The target is a DUF3847 domain-containing protein from Waltera intestinalis.

Target sequence: MGGTQMVENKNLNELRDELEQAKQEKLQAEHQLQRKKNQLSYRESYSRKERSHRLIVCGAIFEKYFPVIKDLSEKELSEALSMVDVARFTKELGVAIDQVRKEVMD

Starting minibinder: LLLDLDDDDDGDGGRVRIILYFVYLIEMMPAYFYIYNVLANGGDLSEEEIEAILEAAEEQAAEDVKNIMEDYSAEEILAIIDKVEQ

A model of the two together, with the target as the first chain:
């Protein structure tokens, strides 16, 4: 080692300290990641129940406006729904939604 | 259709089941909106891509219906329905 080189002066203790610091930073990051995963799991559970409630409300609104369905058996409803052109129905609803939004903005 | 009638009561149980069929129909709409908007804007979707989108939507709808039945009792669902329809 006559001449000094770019990496020569980091002694073994400095490299060990750098390695330990990196290990500690990795461990801290892993712990924070696990805490975030736990927080997300809790929020997803609460959000799921809130979503379920919203879906029940939406279904009840549809039943309110299509009351003929209340008279159908499950078998009749299943067969009728299999025949509905959902894409066409969805397009017609989209037009109505656009109309409602224009009236609210006005 | 996806939901099986294995339940006892045809009165209030039937009404809950009908609401869940409406939930299923509502959940399929976003997939049809997406497909329609892509095609209307000059985009292209293969038959395989369309089928995959609809299949994923159906799986999500079935999961949401299952979650509703796990998260709420039939009595709670009926109470929500009655409040909306008043």
């Amino acid at each position: 080692m006559g001449g000094t080189q770019m990496v020569e002066n980091k002694n073994l203790n400095e490299l060990r300290d750098e390695l330990e610091q990196a290990k500690q930073e990795k461990l801290q990051a892993e712990h924070q990641l696990q805490r975030k995963k736990n927080q997300l799991s809790y929020r997803e559970s609460y959000s799921r129940k809130e979503r379920s409630h919203r879906l029940i409300v939406c279904g009840a609104i549809f039943e309110k406006y299509f009351p003929v369905i209340k008279d159908l058996s499950e078998k009749e409803l299943s067969e009728a729904l299999s025949m509905v052109d959902v894409a066409r129905f969805t397009k017609e609803l989209g037009v109505a939604i656009d109309q409602v939004r224009k009236e609210v903005m006005d | 259709l996806l939901l099986d009638l294995d339940d006892d009561d045809d009165g209030d149980g039937g009404r809950v089941r009908i609401i869940l069929y409406f939930v299923y129909l509502i959940e399929m709409m976003p997939a049809y909106f997406y497909i329609y908007n892509v095609l209307a804007n000059g985009g292209d979707l293969s038959e395989e891509e369309i089928e995959a989108i609809l299949e994923a939507a159906e799986e999500q709808a079935a999961e949401d219906v299952k979650n509703i039945m796990e998260d709420y009792s039939a009595e709670e669902i009926l109470a929500i329905i009655d409040k909306v329809e008043q």

All structures and binding changes here come from computation, not from experiment.

## Design 1

What F22H/N67H/D71E does, basically, is reduce predicted binding. In the starting binder, Phe22 rests against target Gly59, Phe62, Glu63 and Ile69, while Asn67 hydrogen-bonds to target Arg48 and Asp71 forms a salt bridge with it. The variant has no reliable modelled pose, so the cause is uncertain, though a polar histidine may suit that largely greasy patch poorly. The start remains our working design.

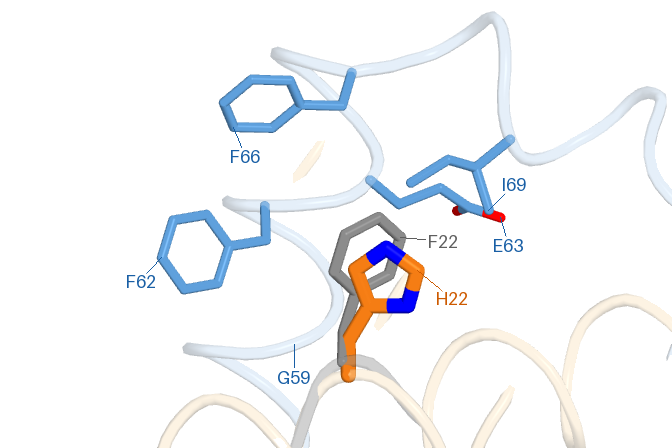
F22H, laid onto the earlier pose, near target Gly59, Phe62, Glu63 and Ile69, with the old side chain gray, the new one orange and target residues blue. These views use one predicted model apiece and draw its polar contacts as dashes; the text follows the consensus of the predictions, so the two can differ.

## Design 2

Predicted affinity class for L5Y/R17K/F33H: essentially unaltered. Binder Lys17 keeps arginine's salt bridge to target Glu74, suggesting that either positive side chain serves. His33 only grazes target Thr90, where phenylalanine packed, and Tyr5 makes no lasting contact. The mutations are not kept.

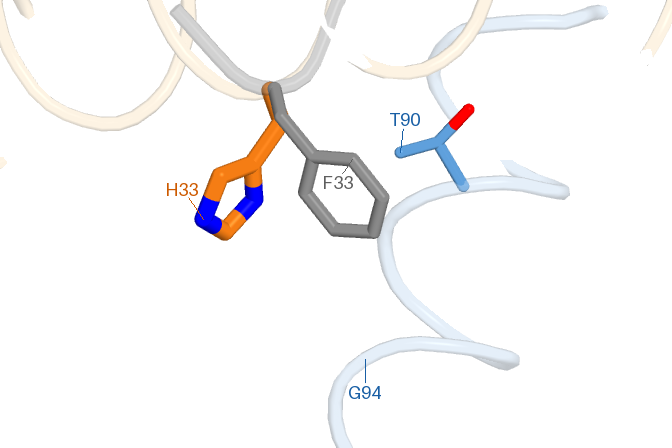
F33H beside target Thr90 and Gly94.

## Design 3

With F33Y/Y72L/I80H, the modelled binder appears to bind less tightly. In the working design, Tyr72 hydrogen-bonds to the backbone of target Lys49 and lies against Lys49, Ser52, His53 and Ile56. Binder Ile80 also covers that His53 and Ile56. Leucine cannot supply the hydrogen bond, and histidine makes the cover more polar, but without a dependable pose these remain guesses. We discard the variant.

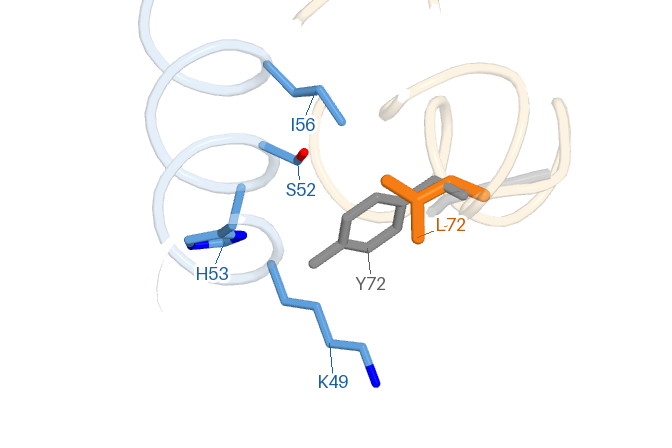
Y72L among target Lys49, Ser52, His53 and Ile56.

## Design 4

Status of Y32R/E85Q: predicted affinity improved over the working design. Binder Glu85 had a salt bridge to target Lys70 but sat near the like charge of target Glu63. Neutral Gln85 gives up the bridge and hydrogen-bonds to Glu63 and the backbone of target Ala60. Arg32 only brushes target Val86, where tyrosine packed. Relief of repulsion is a plausible explanation, although neither mutation is tested alone. Both enter the working design.

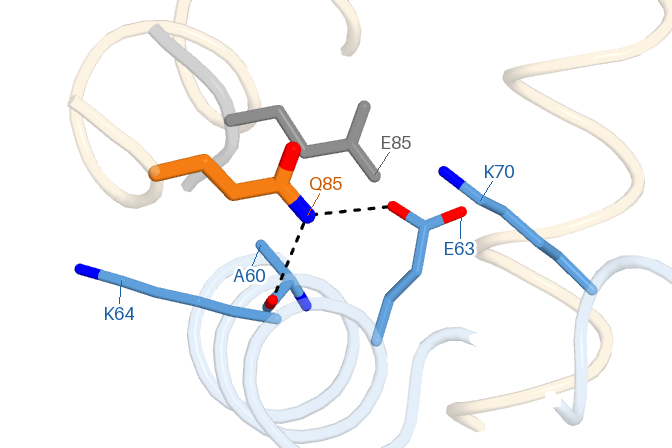
E85Q with target Ala60, Glu63, Lys64 and Lys70.

## Design 5

The thing to know about Y34F/G42L is that it leaves the predicted interaction about the same. Binder position 34, in the first helix, and position 42, in a loop, make no stable target contact before or after. The added hydrophobicity seems to have nothing to work on, and is not kept.

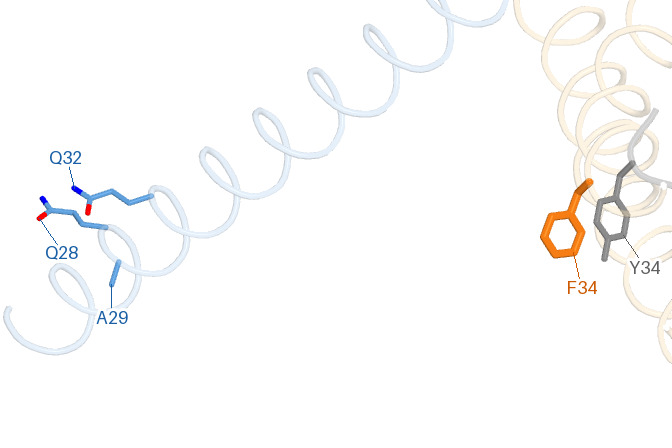
Y34F shown with target Gln28, Ala29 and Gln32.

## Design 6

What L1F/Y21M/Y34M does is leave predicted binding much as it was. Binder Met21 sits against target Glu74 and Leu77 just as tyrosine did, so an aromatic ring appears unnecessary there. Phe1 loses leucine's contact with that Glu74, and Met34 stays off the interface. The working design stands.

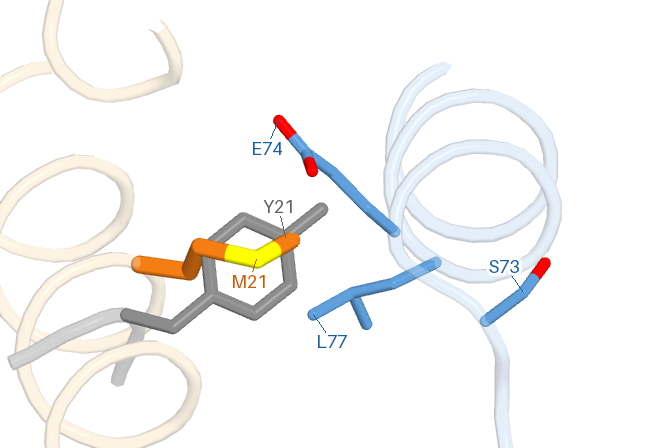
Y21M near target Ser73, Glu74 and Leu77.

## Design 7

Predicted affinity class for L2I/F33Y/N41D: about unchanged. Binder Phe33 only skims target Phe89 and Thr90, whereas Tyr33 settles against target Val86, Ala87 and Thr90. Binder positions 2 and 41 stay out of contact. Notice that fuller packing need not bring a computed gain. Nothing is carried forward.

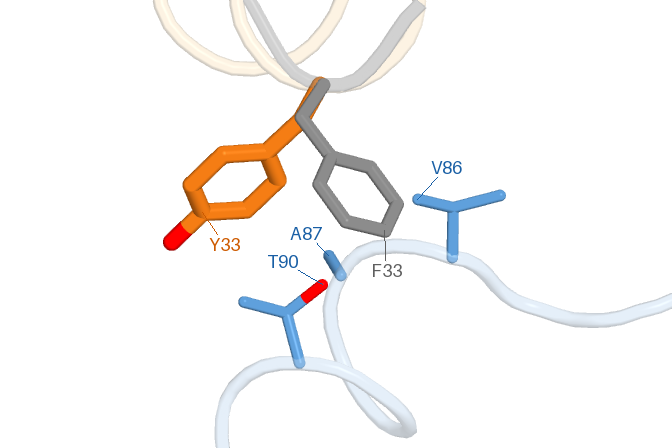
F33Y with target Val86, Ala87 and Thr90, the old binder laid onto the new pose.

## Design 8

With Y21I/I26V, the modelled binder appears to bind about as tightly. Its Ile21 preserves the contacts with target Glu74 and Leu77. The shorter Val26 no longer reaches target Cys58 and Phe62 and only grazes Leu55. The contacts do not explain why this costs so little. We keep the working design.

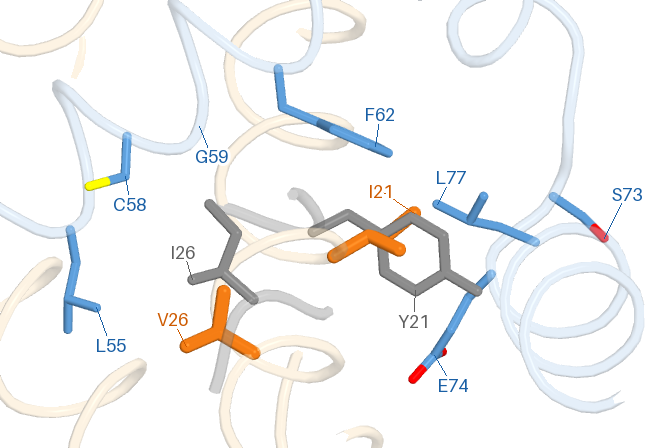
Y21I and I26V with target Leu55, Cys58, Phe62, Glu74 and Leu77.

## Design 9

Status of E27D/I81V/V84T: predicted affinity retained. Binder Asp27 forms a salt bridge with target Arg51, whereas glutamate leaned on target Leu55. In the binder's third helix, Val81 still meets target Ala60, and Thr84 covers target Val57 and Ala60 while adding Ile61. Both are branched like their predecessors, which may explain the tolerance. None is adopted.

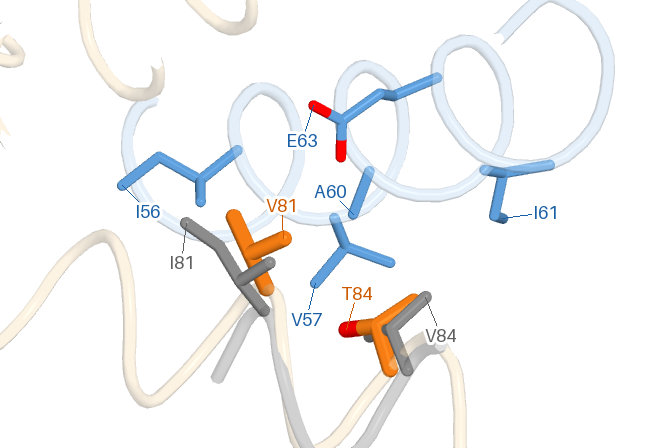
V84T and I81V near target Val57, Ala60 and Ile61.

## Design 10

The thing to know about F33L/A56G/I77V is that the computed interaction hardly changes. Binder Leu33 rests on target Val86 and Thr90, Val77 keeps isoleucine's contact with target Ile56, and Gly56 has no steady partner. Smaller hydrophobic side chains seem adequate at 33 and 77, but the working design stays.

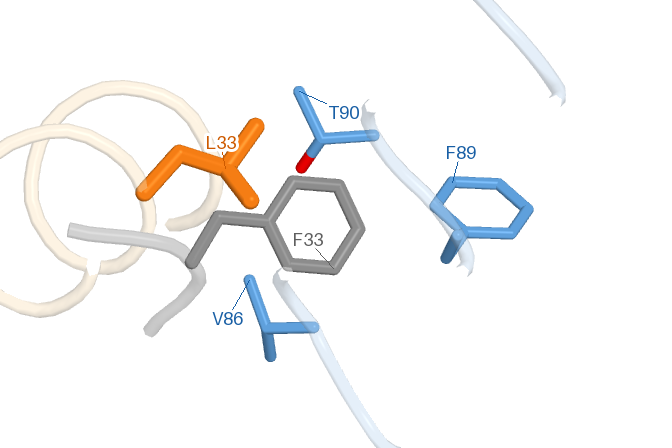
F33L beside target Val86, Phe89 and Thr90.

## Design 11

What I19H/Y21Q/F33I does, basically, is leave predicted binding where it was. Binder Ile19 lay against target Gly59 and Glu63; His19 lies against Ile56 and Gly59 and hydrogen-bonds to the target backbone at Ile56 and Ala60. Meanwhile Gln21 keeps target Glu74 but loses Leu77, and Ile33 meets target Val86. Gains and losses may cancel, and the set is dropped.

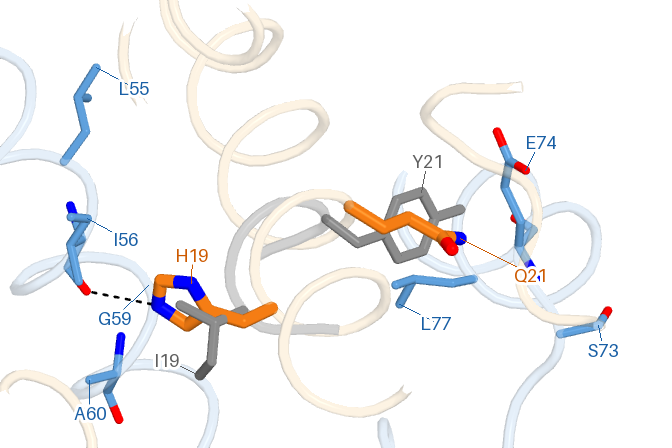
I19H and Y21Q with target Ile56, Gly59, Ala60, Glu74 and Leu77.

## Design 12

Predicted affinity class for Y34T/N41H: effectively unaltered. Neither binder position holds a contact with the target, before or after. Position 34 accepts aromatic, flexible and small polar side chains alike, as we would expect away from an interface. The working design is unchanged.

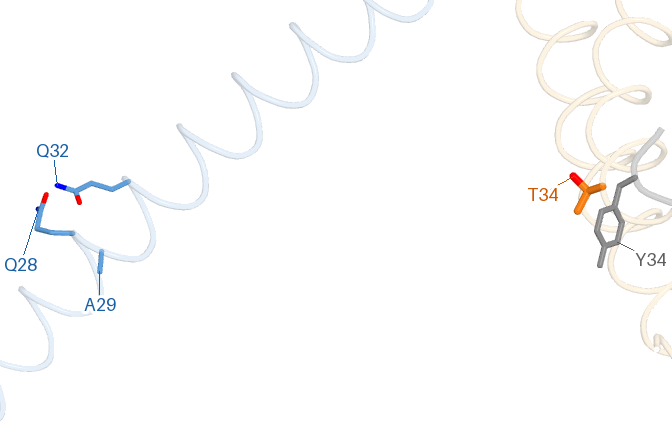
Y34T shown with target Gln28, Ala29 and Gln32.

## Design 13

With R32L/I53V, the binder is predicted to hold the target about as tightly. Its Arg32 has only a glancing contact with target Val86 at this stage, so Leu32, with no lasting contact, gives up little. Binder position 53 is off the interface throughout. Neither mutation is kept.

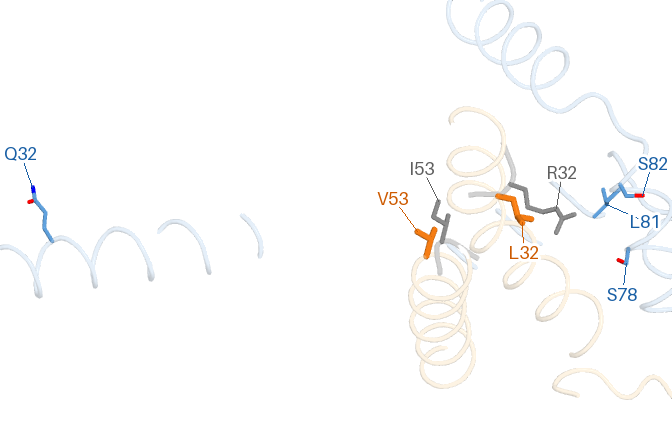
R32L and I53V with target Gln32, Ser78, Leu81 and Ser82.

## Design 14

Status of F33N/Y72E: predicted affinity diminished versus the working design. Binder Glu72 loses tyrosine's hydrogen bond and broad packing, keeping only a slight touch on target Ile56. The pose shifts, and binder Ile26 leaves target Cys58 and Phe62. Asn33, like phenylalanine, meets the target only lightly. Since position 33 tolerates several replacements, losing Tyr72 is the likelier cause. We reject the pair.

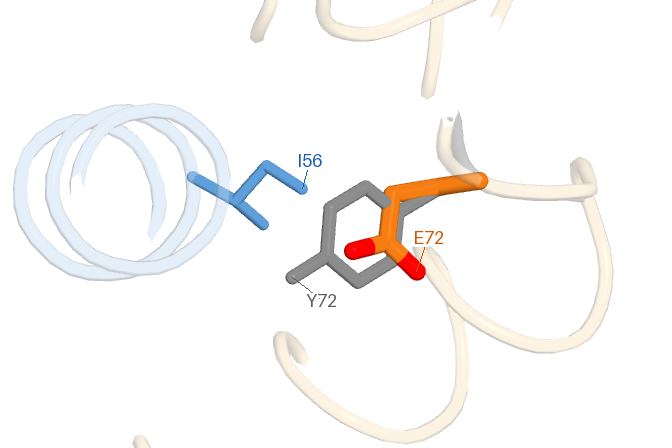
Y72E near target Ile56, the old binder laid onto the new pose.

## Design 15

The thing to know about I19H/F22L/L25H is that it strengthens the predicted interaction. Binder His19 hydrogen-bonds to the backbone of target Ile56. Leu22 keeps phenylalanine's contacts with target Phe62, Glu63 and Ile69 and adds Gly59 and Leu77, perhaps fitting better than a rigid ring. At binder position 25, histidine trades target Leu77 for Ser78 while retaining Leu81. I19H gave no net gain in design 11, so its companions may matter, but none is isolated. All three join the working design.

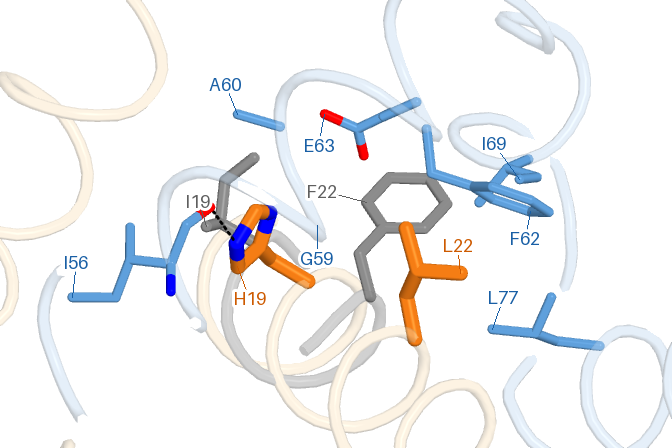
F22L and I19H with target Ile56, Gly59, Phe62, Glu63, Ile69 and Leu77.

## Design 16

What E27Y/Y36W/Y72A does is sharply reduce predicted binding. It removes binder Glu27, which here forms a salt bridge with target Arg51, enlarges the residue lying on target Val86 and Ala87, and cuts binder Tyr72 down to a methyl side chain. No trustworthy pose emerges. The loss fits the other Tyr72 replacements, though any of these mutations could contribute. The variant is discarded.

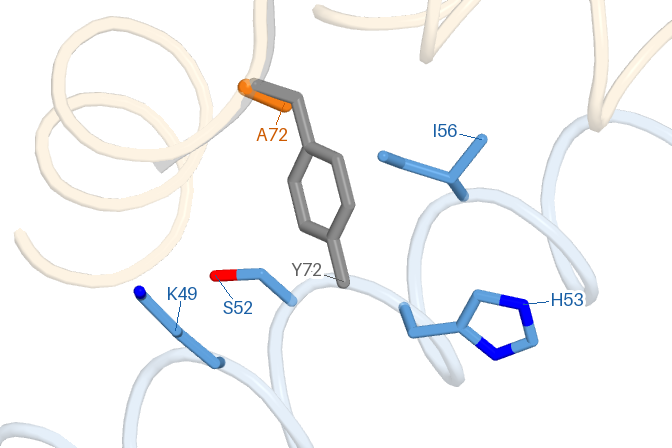
Y72A among target Lys49, Ser52, His53 and Ile56.

## Design 17

Predicted affinity class for H19F/Y36M/V84M: roughly unaltered. Binder Phe19 gives up the backbone hydrogen bond but covers target Ile56, Gly59 and Ala60, so packing may stand in for that bond. Met36 keeps target Val86 and loses Ala87. Binder Met84 meets target Val57, Ala60 and Ile61, as valine did. We stay with the working design.

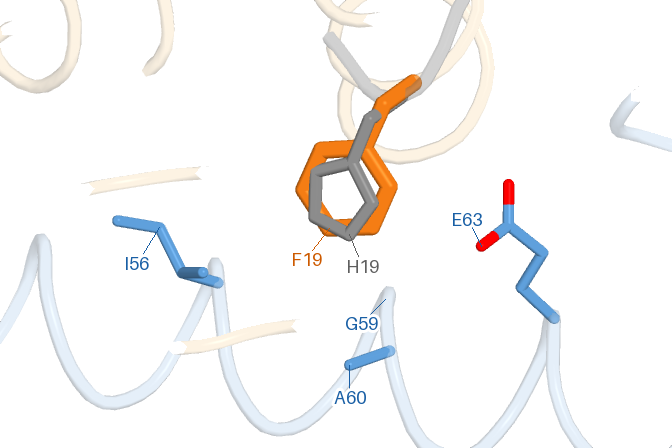
H19F with target Ile56, Gly59, Ala60 and Glu63.

## Design 18

With R32M/I68L/I77L, the modelled binder appears to bind less tightly. In the current working design, Arg32 hydrogen-bonds to the backbone of target Leu81 and Ser82; methionine cannot, and rests on target Val86 instead. Binder Leu68 keeps target Ser52 and Ile56 but loses Leu55, while binder Leu77 still meets Ile56. The lost hydrogen bonds, which design 13 did not have to give up, or the altered branching could be responsible. None is kept.

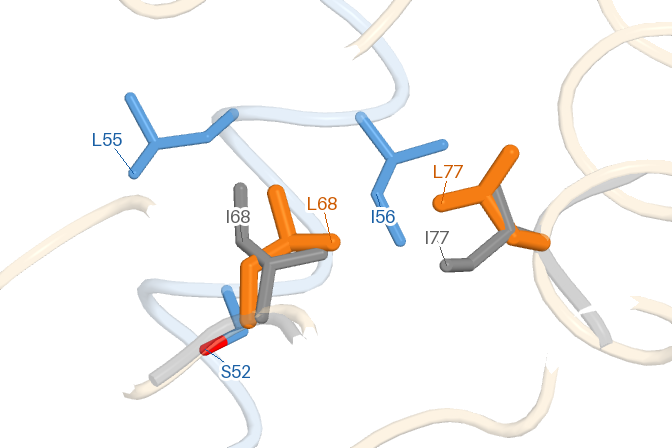
I68L and I77L with target Ser52, Leu55 and Ile56, the old binder laid onto the new pose.

## Design 19

Status of Y21I/F33Y/Q86E: predicted affinity greatly improved over the working design. Binder Tyr21 packed only against target Glu74; Ile21 adds Leu77 and Ser78. Tyr33 keeps target Val86 and exchanges Phe89 for Ala87 and Thr90. Glu86, like glutamine, only brushes target Lys64. Binder Ile18, Leu22 and Met29 also gain hydrophobic contacts, suggesting that the first helix seats better. Y21I and F33Y each appeared earlier without a gain, so the benefit may depend on their pairing, the changed background or Q86E. All three are kept.

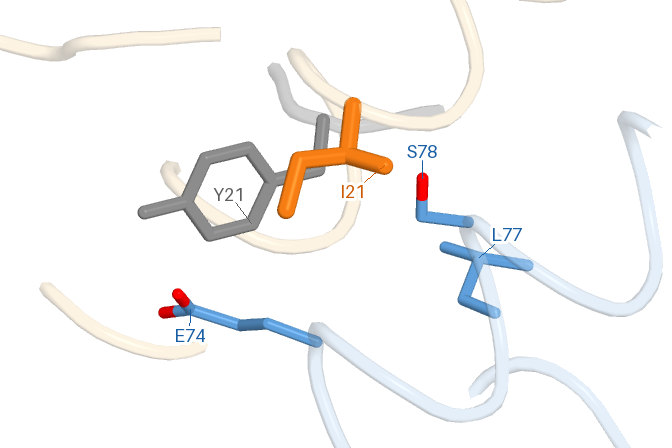
Y21I against target Glu74, Leu77 and Ser78.

## What the target wants

Design 19 is the best overall, with a confidently modelled interface and far stronger predicted binding than the start. It carries I19H/Y21I/F22L/L25H/Y32R/F33Y/E85Q/Q86E.

Final sequence: LLLDLDDDDDGDGGRVRIHLILVYHIEMMPARYYIYNVLANGGDLSEEEIEAILEAAEEQAAEDVKNIMEDYSAEEILAIIDKVQE

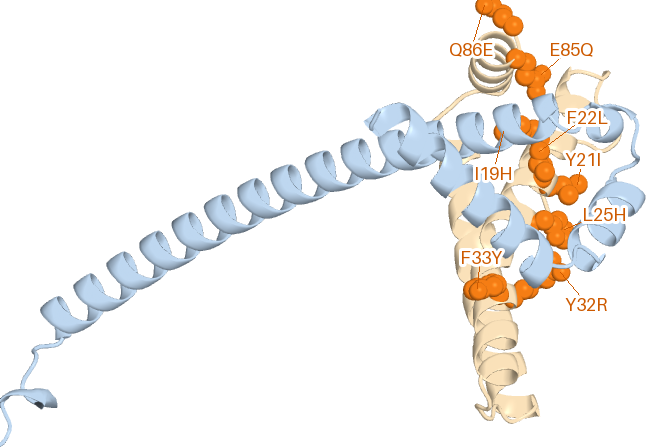
The final complex, target pale blue and binder pale orange, with side chains that differ from the start as orange spheres.

The predictions favor hydrophobic side chains along the binder's first helix: Ile21, Leu22 and Ile26 against the target surface formed by Phe62, Ile69, Leu77 and Leu81, then Met29 and Tyr33 around target Val86. Binder Ile68, Ile77 and Ile80 cover target Ile56, and Tyr72 adds both a ring and a backbone hydrogen bond at that site.

Around this packing, the favored design matches charges: a positive residue at binder position 17 for target Glu74, acids at 27 and 64 for target Arg51, and acids at 70 and 71 for target Arg48. Binder His19, His25, Arg32 and neutral Gln85 supply hydrogen bonds, although phenylalanine also appears acceptable at 19.

The predictions argue most consistently against replacing binder Tyr72, and more tentatively against an acid at 85 beside target Glu63, a polar residue at 22, or changing 32, 68 and 77 together. Little is expected from binder positions 34, 41 and 42. Because every design combines mutations, these preferences are inferences, and each may depend on its neighbors.